Target, a putative archaeal ribosomal RNA large subunit methyltransferase H: MPSPARVTVGRVIVHLDGNPKDSDISSIIRRYGERVRSRGISIEISGPKRGNKNYESELSRLPGRLVLLDSTGSSISSERFAEWLNSANLDNNPTNLAVGPPDGFSDEFKESADQLISLSDLTLTHEMAAALLMEQLYRASEIIRGSSYHRN

Starting design, an 80-residue minibinder: MSDEEERRRRERSEELYDRFKDELVDRLSEPLPPDVPEDQALLFRALKRNFEEYLKENGASPEEVKRYVKIMREEYLRRR

Predicted starting complex, target first:
Amino acid sequence: MPSPARVTVGRVIVHLDGNPKDSDISSIIRRYGERVRSRGISIEISGPKRGNKNYESELSRLPGRLVLLDSTGSSISSERFAEWLNSANLDNNPTNLAVGPPDGFSDEFKESADQLISLSDLTLTHEMAAALLMEQLYRASEIIRGSSYHRN
Amino acid sequence: MSDEEERRRRERSEELYDRFKDELVDRLSEPLPPDVPEDQALLFRALKRNFEEYLKENGASPEEVKRYVKIMREEYLRRR
């Protein structure tokens, strides 16, 4: 199968609604973000905006697939998430993986998304969800590499 | 606060703790490669604050919060 390395699309773009305020979460996102940059994963942080509707509006205009991190989405194991990431990296279209704003995504917006996934049944703040997502993306990329970071 | 209301509050806190214990410990107890040991501490601190805040918002007393956080930490260390 031809390598996706010949295509500039097929990367995963993580979207956050604003910069995290928690310093530990900021550090987690930075550290994992740096590690995954060469793995086809980048982070876009929506700047200060008027109203929450700007975030959903911005996301809806992006090219490629729209995947939302949402508690009603499909629960996914680390191994399944690695398969998901590998497929996304091979896709000719970019994958936009969005973390919900503080009050969550609207029901209408969730219906328009291509996929909803859930990292945990836990009630997480939006900042903690972002931190967990970045760790899970790194873990998925390490599973793809066959490293010892994730033990089966 | 009535005895019945306090009992319902404790039951809810215990249910939340049980969910946190099962998911938190499984996700964050995986060994880290030697090049990332600080990351476990950062993740644990962030998740601990999320758990504390959630318990407080659902009416847990300061003593209950301390007790559940201590049990969570002990279980996390046991599974590592």
């Amino acid at each position: 199968m031809p390598s996706p390395a010949r295509v500039t699309v097929g990367r995963v773009i993580v979207h956050l609604d604003g910069n995290p305020k928690d310093s530990d979460i900021s550090s987690i996102i930075r550290r994992y973000g740096e590690r995954v940059r060469s793995r086809g994963i980048s982070i876009e942080i929506s700047g200060p905006k008027r109203g929450n509707k700007n975030y959903e509006s911005e996301l809806s205009r992006l090219p490629g697939r729209l995947v939302l991190l949402d508690s009603t989405g499909s629960s996914i194991s680390s191994e399944r998430f690695a398969e998901w990431l590998n497929s996304a990296n091979l896709d000719n279209n970019p994958t936009n993986l969005a973390v919900g704003p503080p009050d969550g995504f609207s029901d209408e917006f969730k219906e328009s998304a291509d996929q909803l996934i859930s990292l945990s049944d836990l009630t997480l703040t939006h900042e903690m969800a972002a931190a967990l997502l970045m760790e899970q993306l790194y873990r998925a990329s390490e599973i793809i590499r066959g490293s010892s970071y994730h033990r089966n | 606060m009535s005895d019945e209301e306090e009992r319902r509050r404790r039951e809810r806190s215990e249910e939340l703790y049980d969910r946190f214990k099962d998911e938190l410990v499984d996700r964050l107890s995986e060994p880290l490669p030697p090049d990332v040991p600080e990351d476990q501490a950062l993740l644990f601190r962030a998740l601990k604050r999320n758990f504390e805040e959630y318990l407080k918002e659902n009416g847990a007393s300061p003593e209950e919060v301390k007790r559940y956080v201590k049990i969570m930490r002990e279980e996390y260390l046991r599974r590592r």

The site joins a helical face of the target, where I28, Y32, M128 and L132 lie among charged residues such as D24, R31, E135 and R139, to a loop running from L119 to T125. The binder meets it with its first two helices and the loop between them. All structures and binding outcomes here are computed predictions, and none comes from an experiment. Mutations always refer to the binder.

## Variant 1: R45L, Y54L

Binder R45 forms a salt bridge with target D24, and binder Y54 rests on target T123. With leucine at both positions, the variant ranks far worse than the starting design. It has no reliable pose. Losing the charge pair is a plausible cause, though the mutations are not separated.

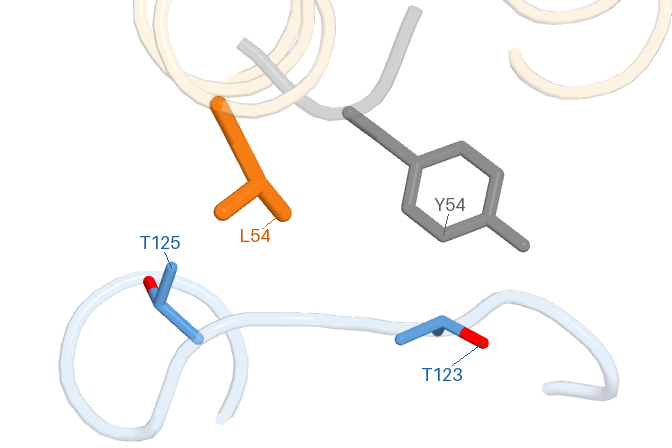
Y54L near target T123 and T125, with the old side chain gray, the new one orange and target residues blue. Throughout, dashed lines are the polar contacts of just the one model drawn; the text goes by what most predictions agree on, which may be fewer bonds.

## Variant 2: F20E, N50Y

Binder F20 lies against target L122, while binder N50 hydrogen-bonds to target T125 and touches L124 and M128. The pair of mutations is predicted to weaken binding, and the pose becomes uncertain. Glutamate may be a poor neighbor for leucine, or tyrosine too long for the space at position 50.

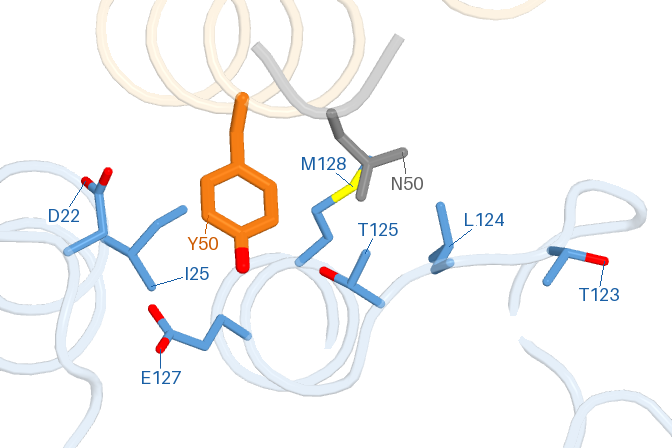
N50Y among target T123, L124, T125 and M128.

## Variant 3: P31Q, P33I, E38D, L43K

The binder's loop prolines P31 and P33 touch target R151 and Y149. Binder E38 pairs with target R31, and binder L43 sits against target I28, Y32 and E135. This variant ranks far worse, with no dependable placement. A charge in a largely nonpolar contact could be responsible, as could a looser loop or a shorter acid.

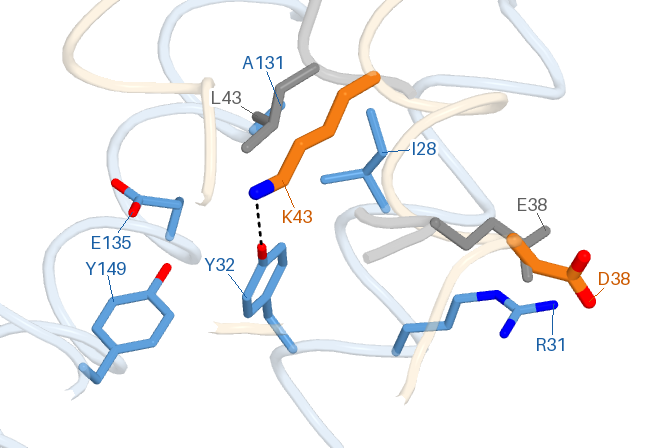
L43K and E38D with target I28, R31, Y32 and E135.

## Variant 4: F20A, E23Q, E30Q, E38P

Binder F20 and E23 both touch target L122, with E23 also near the like-charged target D121. Binder E30 grazes target R139 and H150, and binder E38 pairs with target R31. Together the mutations are predicted to diminish binding, and no clear pose emerges. Proline at 38 cannot form the salt bridge and may disturb helix 2, but it is only one candidate.

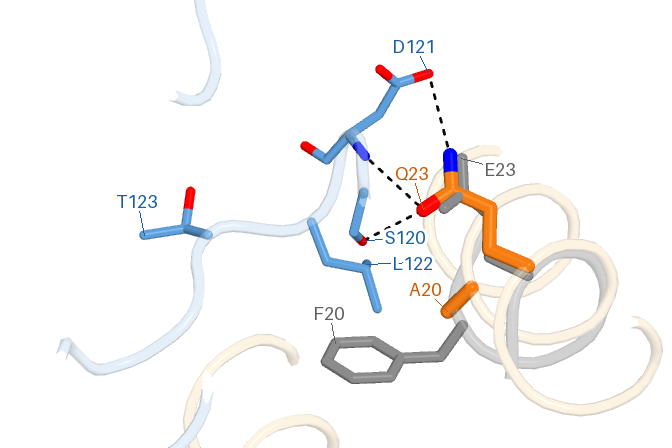
E23Q and F20A beside target S120 to T123.

## Variant 5: F20A, E23Q

Here only the two binder residues facing target D121 and L122 change. The ranking is about level with the starting design, which stays. Binder A20 still reaches target L122, and Q23 hydrogen-bonds to the backbone of target D121. The previous loss therefore probably involves E30Q or E38P.

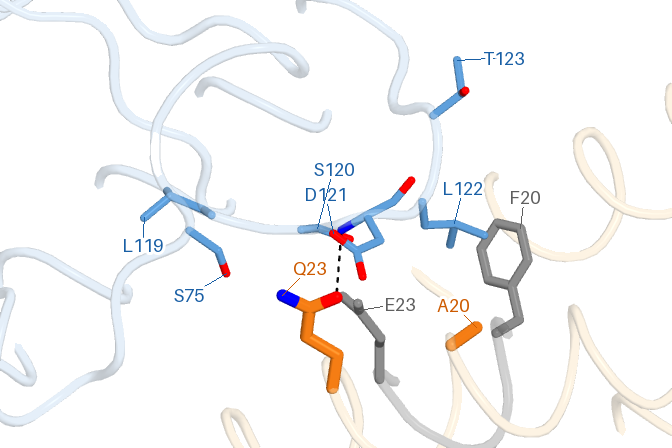
E23Q and F20A near target D121 and L122.

## Variant 6: D35E, D39I

Binder D35 has no stable target contact, whereas binder D39 forms salt bridges with target R31 and R35 and touches Y32. The variant ranks better and becomes the current lead, carrying both mutations forward.

Binder I39 nestles among target I28, R31, Y32 and R35, while E35 stays clear of the target. Binder E38 and L42 give up some packing. Arginine has a long hydrocarbon stem, so this charged-looking patch may suit a nonpolar partner, although D39I is not tested alone.

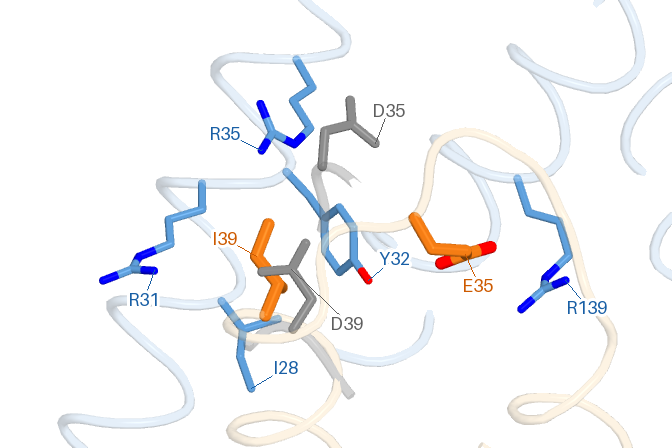
D39I and D35E with target I28, R31, Y32 and R35.

## Variant 7: E23D, L43Q

In the current lead, binder E23 touches target L122, and binder L43 contacts target I28, A131 and E135. Predicted binding weakens sharply with these mutations, and the binder has no settled position. As in variant 3, a polar replacement at 43 accompanies a large loss, suggesting a need for nonpolar packing there. Both variants contain other changes, however.

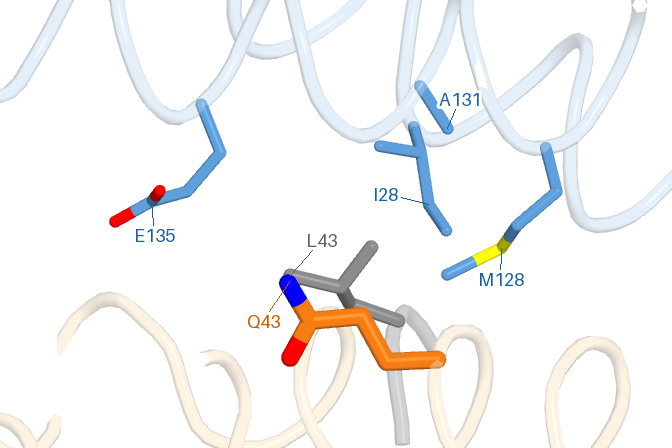
L43Q amid target I28, M128, A131 and E135.

## Variant 8: E30Q, Y54L

Binder E30 has a backbone hydrogen bond with target R139, and binder Y54 rests on target T123. The ranking hardly moves, so the current lead is kept. Binder Q30 only brushes R139, and L54 preserves the T123 contact. Tolerance of this pair shifts suspicion toward R45L in variant 1 and E38P in variant 4.

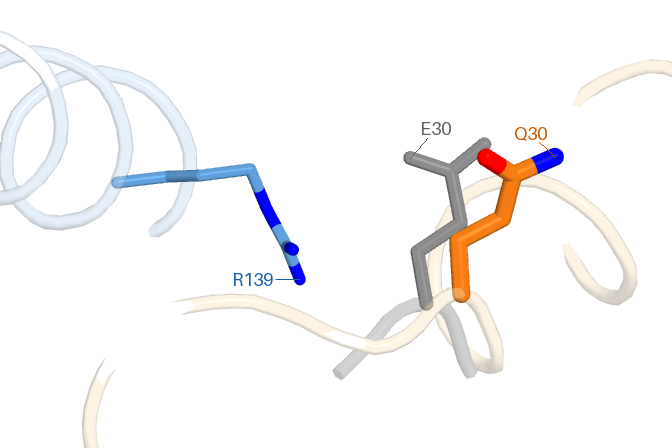
E30Q next to target R139.

## Variant 9: R27Q, L28S

Binder R27 hydrogen-bonds to target Q136 and the backbones of target I76 and L119, while binder L28 leans on target E135. The result ranks far worse and yields no trustworthy pose. Glutamine lacks arginine's reach and serine offers little packing surface, so either could loosen helix 1's hold.

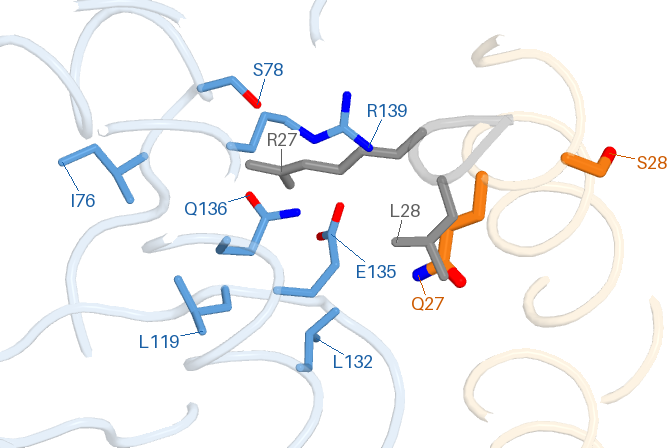
R27Q and L28S with target I76, L119, E135 and Q136.

## Variant 10: E23Q, L24H, N50H, Y54L

Binder E23 touches target L122, and L24 has no lasting target contact. Binder N50 bonds to the backbone of target T125 and touches M128, and binder Y54 meets target T123. The combination is predicted to strengthen binding, and all four mutations enter the current lead.

Binder Q23 hydrogen-bonds to target S120 and D121, and H24 bonds to S120 while packing against target L132. Binder H50 bonds to the T123 backbone and lies on target L124 and M128, and binder L54 shifts to target L122. Binder R19 and R27 gain salt bridges with target D121 and E135, respectively, though R27 loses its bonds to target L119 and Q136.

The target loop seems to suit side chains that can both pack and hydrogen-bond. Since E23Q and Y54L appeared earlier in neutral variants, the histidines or the combination may explain the gain.

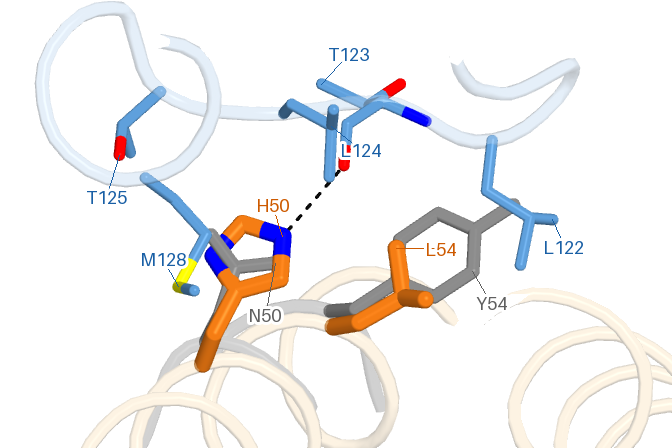
N50H and Y54L along target L122 to T125 and M128.

## Variant 11: H24V, E38R

Binder H24 engages target S120 and L132, and binder E38 pairs with target R31. Replacing them ranks worse than the current lead. Binder V24 barely reaches target L122, R38 merely skims target R31, and binder R27 loses its bridge to target E135. Both mutations are plausible causes, as valine's side chain cannot hydrogen-bond and arginine faces a like charge.

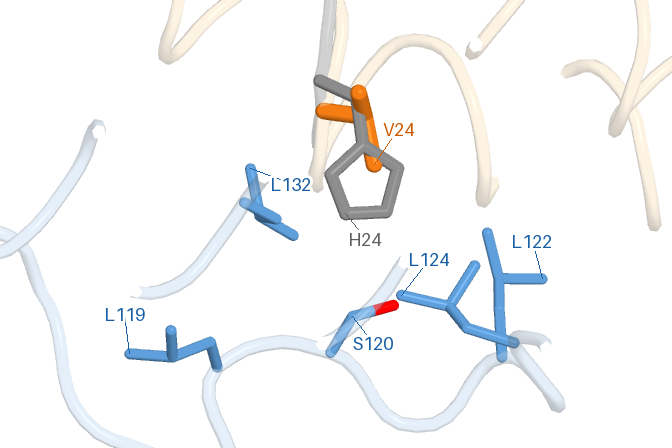
H24V near target S120, L122 and L132.

## Variant 12: R19K, R49V

Binder R19 pairs with target D121 and touches L122, while binder R49 bridges target D22 and D24. These mutations are predicted to diminish binding. Binder K19 retains only the L122 contact, and V49 has no persistent partner. The lost salt bridges probably matter, and even lysine does not reproduce arginine's pairing at 19.

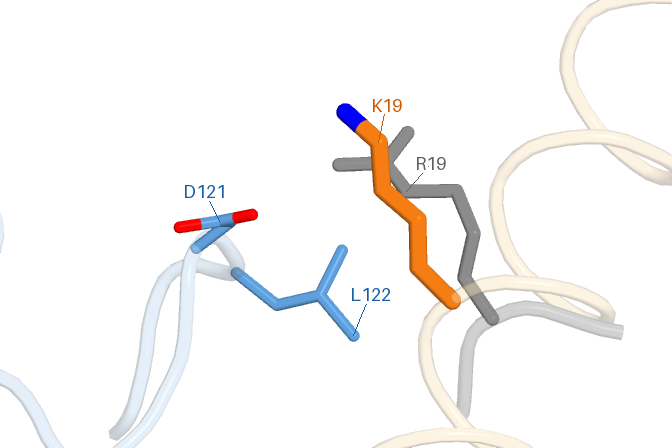
R19K beside target D121 and L122.

## Variant 13: R27Q, L42K

Binder R27 pairs with target E135 and lies against the like-charged R139, and binder L42 touches target I28. The variant ranks worse. Binder Q27 hydrogen-bonds to target Q136 and keeps a backbone bond with R139, while K42 gains a salt bridge to target D24. These contacts may not make up for the lost E135 bridge and binder H24's lost packing on target L132.

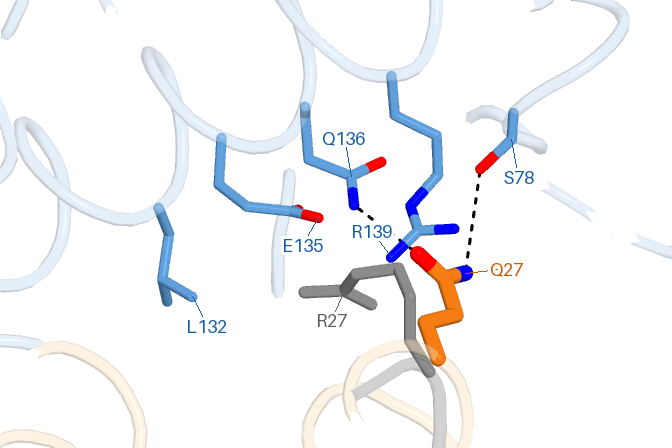
R27Q with target E135, Q136 and R139.

## Variant 14: D22E, P37R

Neither binder D22 nor P37 is in steady contact with the target. Changing them is predicted to boost binding, and both mutations join the current lead. The new residues also stay off the target, but binder L32, P33 and V36 gain packing on target Y138, E142 and Y32, respectively. The effect is probably indirect, perhaps through a shift in the loop leading into helix 2.

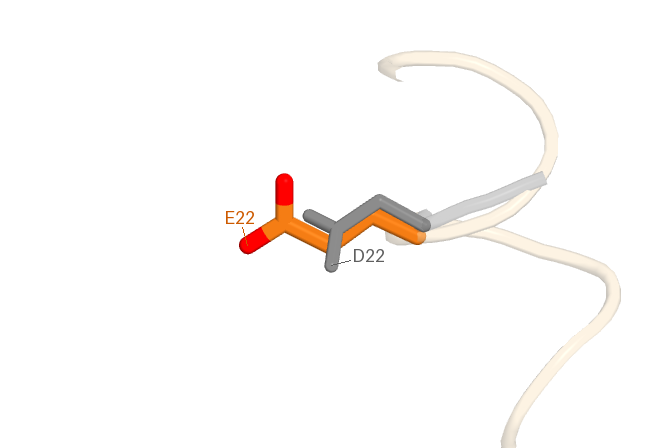
D22E, with no target residue close enough to draw.

## Variant 15: L16N, M72L

Binder L16 just grazes target L122, and M72, in helix 3, has no stable target contact. The variant ranks far worse. Neither new residue engages the target, and binder P33 and V36 lose their recently gained contacts, with V36 moving to target R35. Such modest changes explain little, so the cause may lie in the binder's own fold.

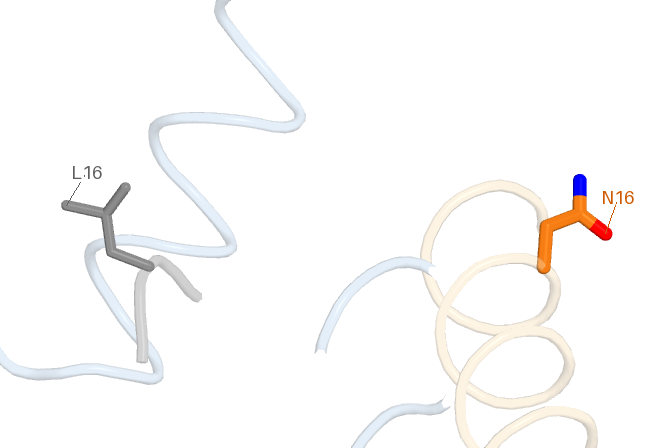
L16N, with the old binder laid onto the new pose and no target residue close enough to draw.

## Variant 16: L28M, R67K

Binder L28 lightly touches target E135 and R139, while R67 in helix 3 has no regular target partner. Predicted binding is essentially unchanged, and neither mutation is kept. Binder M28 packs against E135, K67 stays away, and binder H24 loses contact with target L132. Both swaps preserve side-chain character, which may be why they are tolerated.

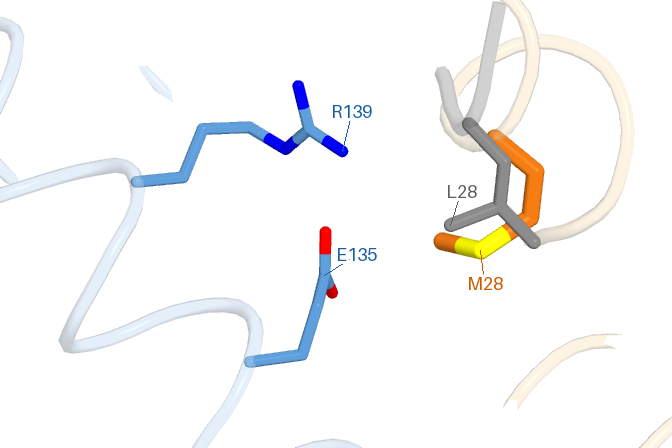
L28M by target E135 and R139.

## Variant 17: R27P, L28Y, L47I, L54K

Binder R27 lies across target E135, Q136 and R139, with L28 at the edge of that patch. Binder L47 covers target M128 and L132, and binder L54 touches target L122. This set is predicted to weaken binding greatly.

Of the new residues, only I47 holds a contact, with target M128. Binder R19 and Q23 also lose bonds to target D121. Proline may distort helix 1, but the simultaneous changes leave the cause open.

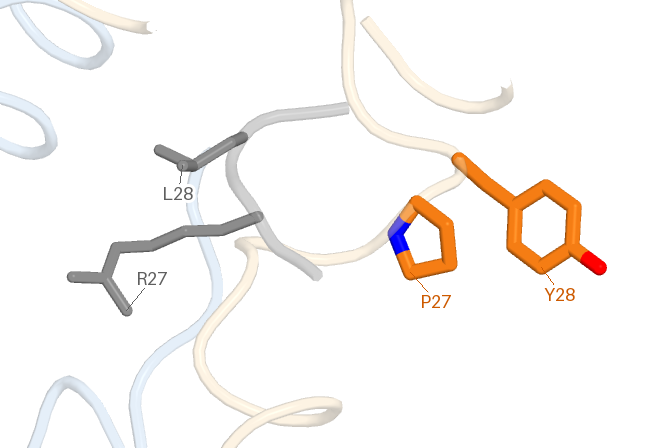
R27P and L28Y, with the old binder laid onto the new pose and no target residue close enough to draw.

## Variant 18: M1P, L16N

Binder M1 has no consistent target contact, and L16 only brushes target L122. The pair ranks far worse than the current lead. Binder P1 stays clear and N16 still brushes L122, but binder R19 loses its bridge to target D121 and H24 its packing on target L132. L16N is shared with variant 15, making it the likely cause, possibly because leucine supports the binder's own packing.

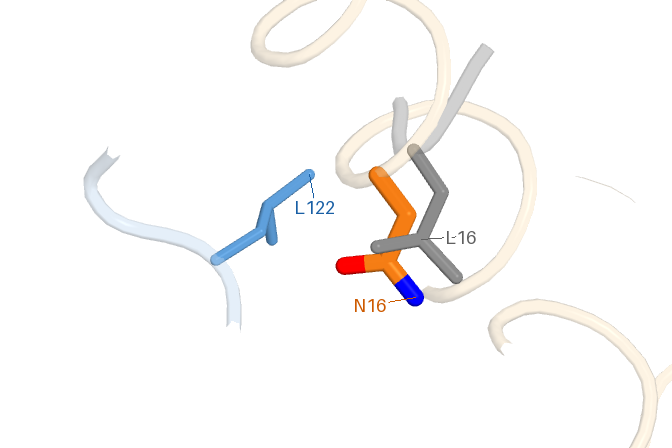
L16N near target L122.

## Variant 19: D18R, E53N

Binder D18 and E53, in helices 1 and 2, make no steady target contacts. The variant ranks about the same, and the current lead stands. The replacements do not engage the target either, which probably explains the tolerance.

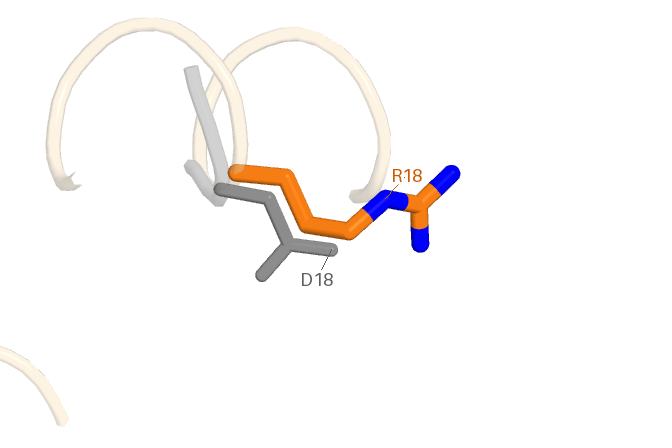
D18R, with no target residue close enough to draw.

## The final design

Variant 14 is the best overall, ranking far better than the start with a confidently predicted interface. It carries D22E, E23Q, L24H, D35E, P37R, D39I, N50H and Y54L.

Final sequence: MSDEEERRRRERSEELYDRFKEQHVDRLSEPLPPEVREIQALLFRALKRHFEELLKENGASPEEVKRYVKIMREEYLRRR

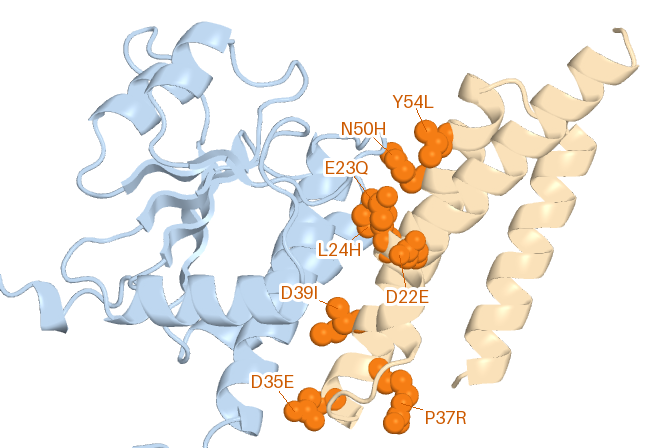
The final complex, with the target pale blue, the binder pale orange and side chains that differ from the start as orange spheres.

## What the target wants

The predictions favor a nonpolar strip on binder helix 2, with I39, L42, L43, A46 and L47 covering target I28, Y32, M128 and L132. Binder L32, P33 and V36 extend the packing to target Y138. Along the target's S120 to L124 loop, they favor uncharged hydrogen-bonding side chains at binder 23, 24 and 50 (glutamine and two histidines), with nonpolar residues at 20 and 54 against target L122.

Around this core, the favored designs match charges: binder R19 with target D121, R27 with target E135, R45 with target D24, and R49 with target D22 and D24. Binder E30 and E38 face target R139 and R31, though the charge at 30 appears dispensable.

The predictions disfavor polar residues at binder 43, asparagine at 16, tyrosine at 50, proline at 27 or 38, and removal of the arginine salt bridges or the acid at 38. All of these were tried alongside other mutations, so each preference is an inference.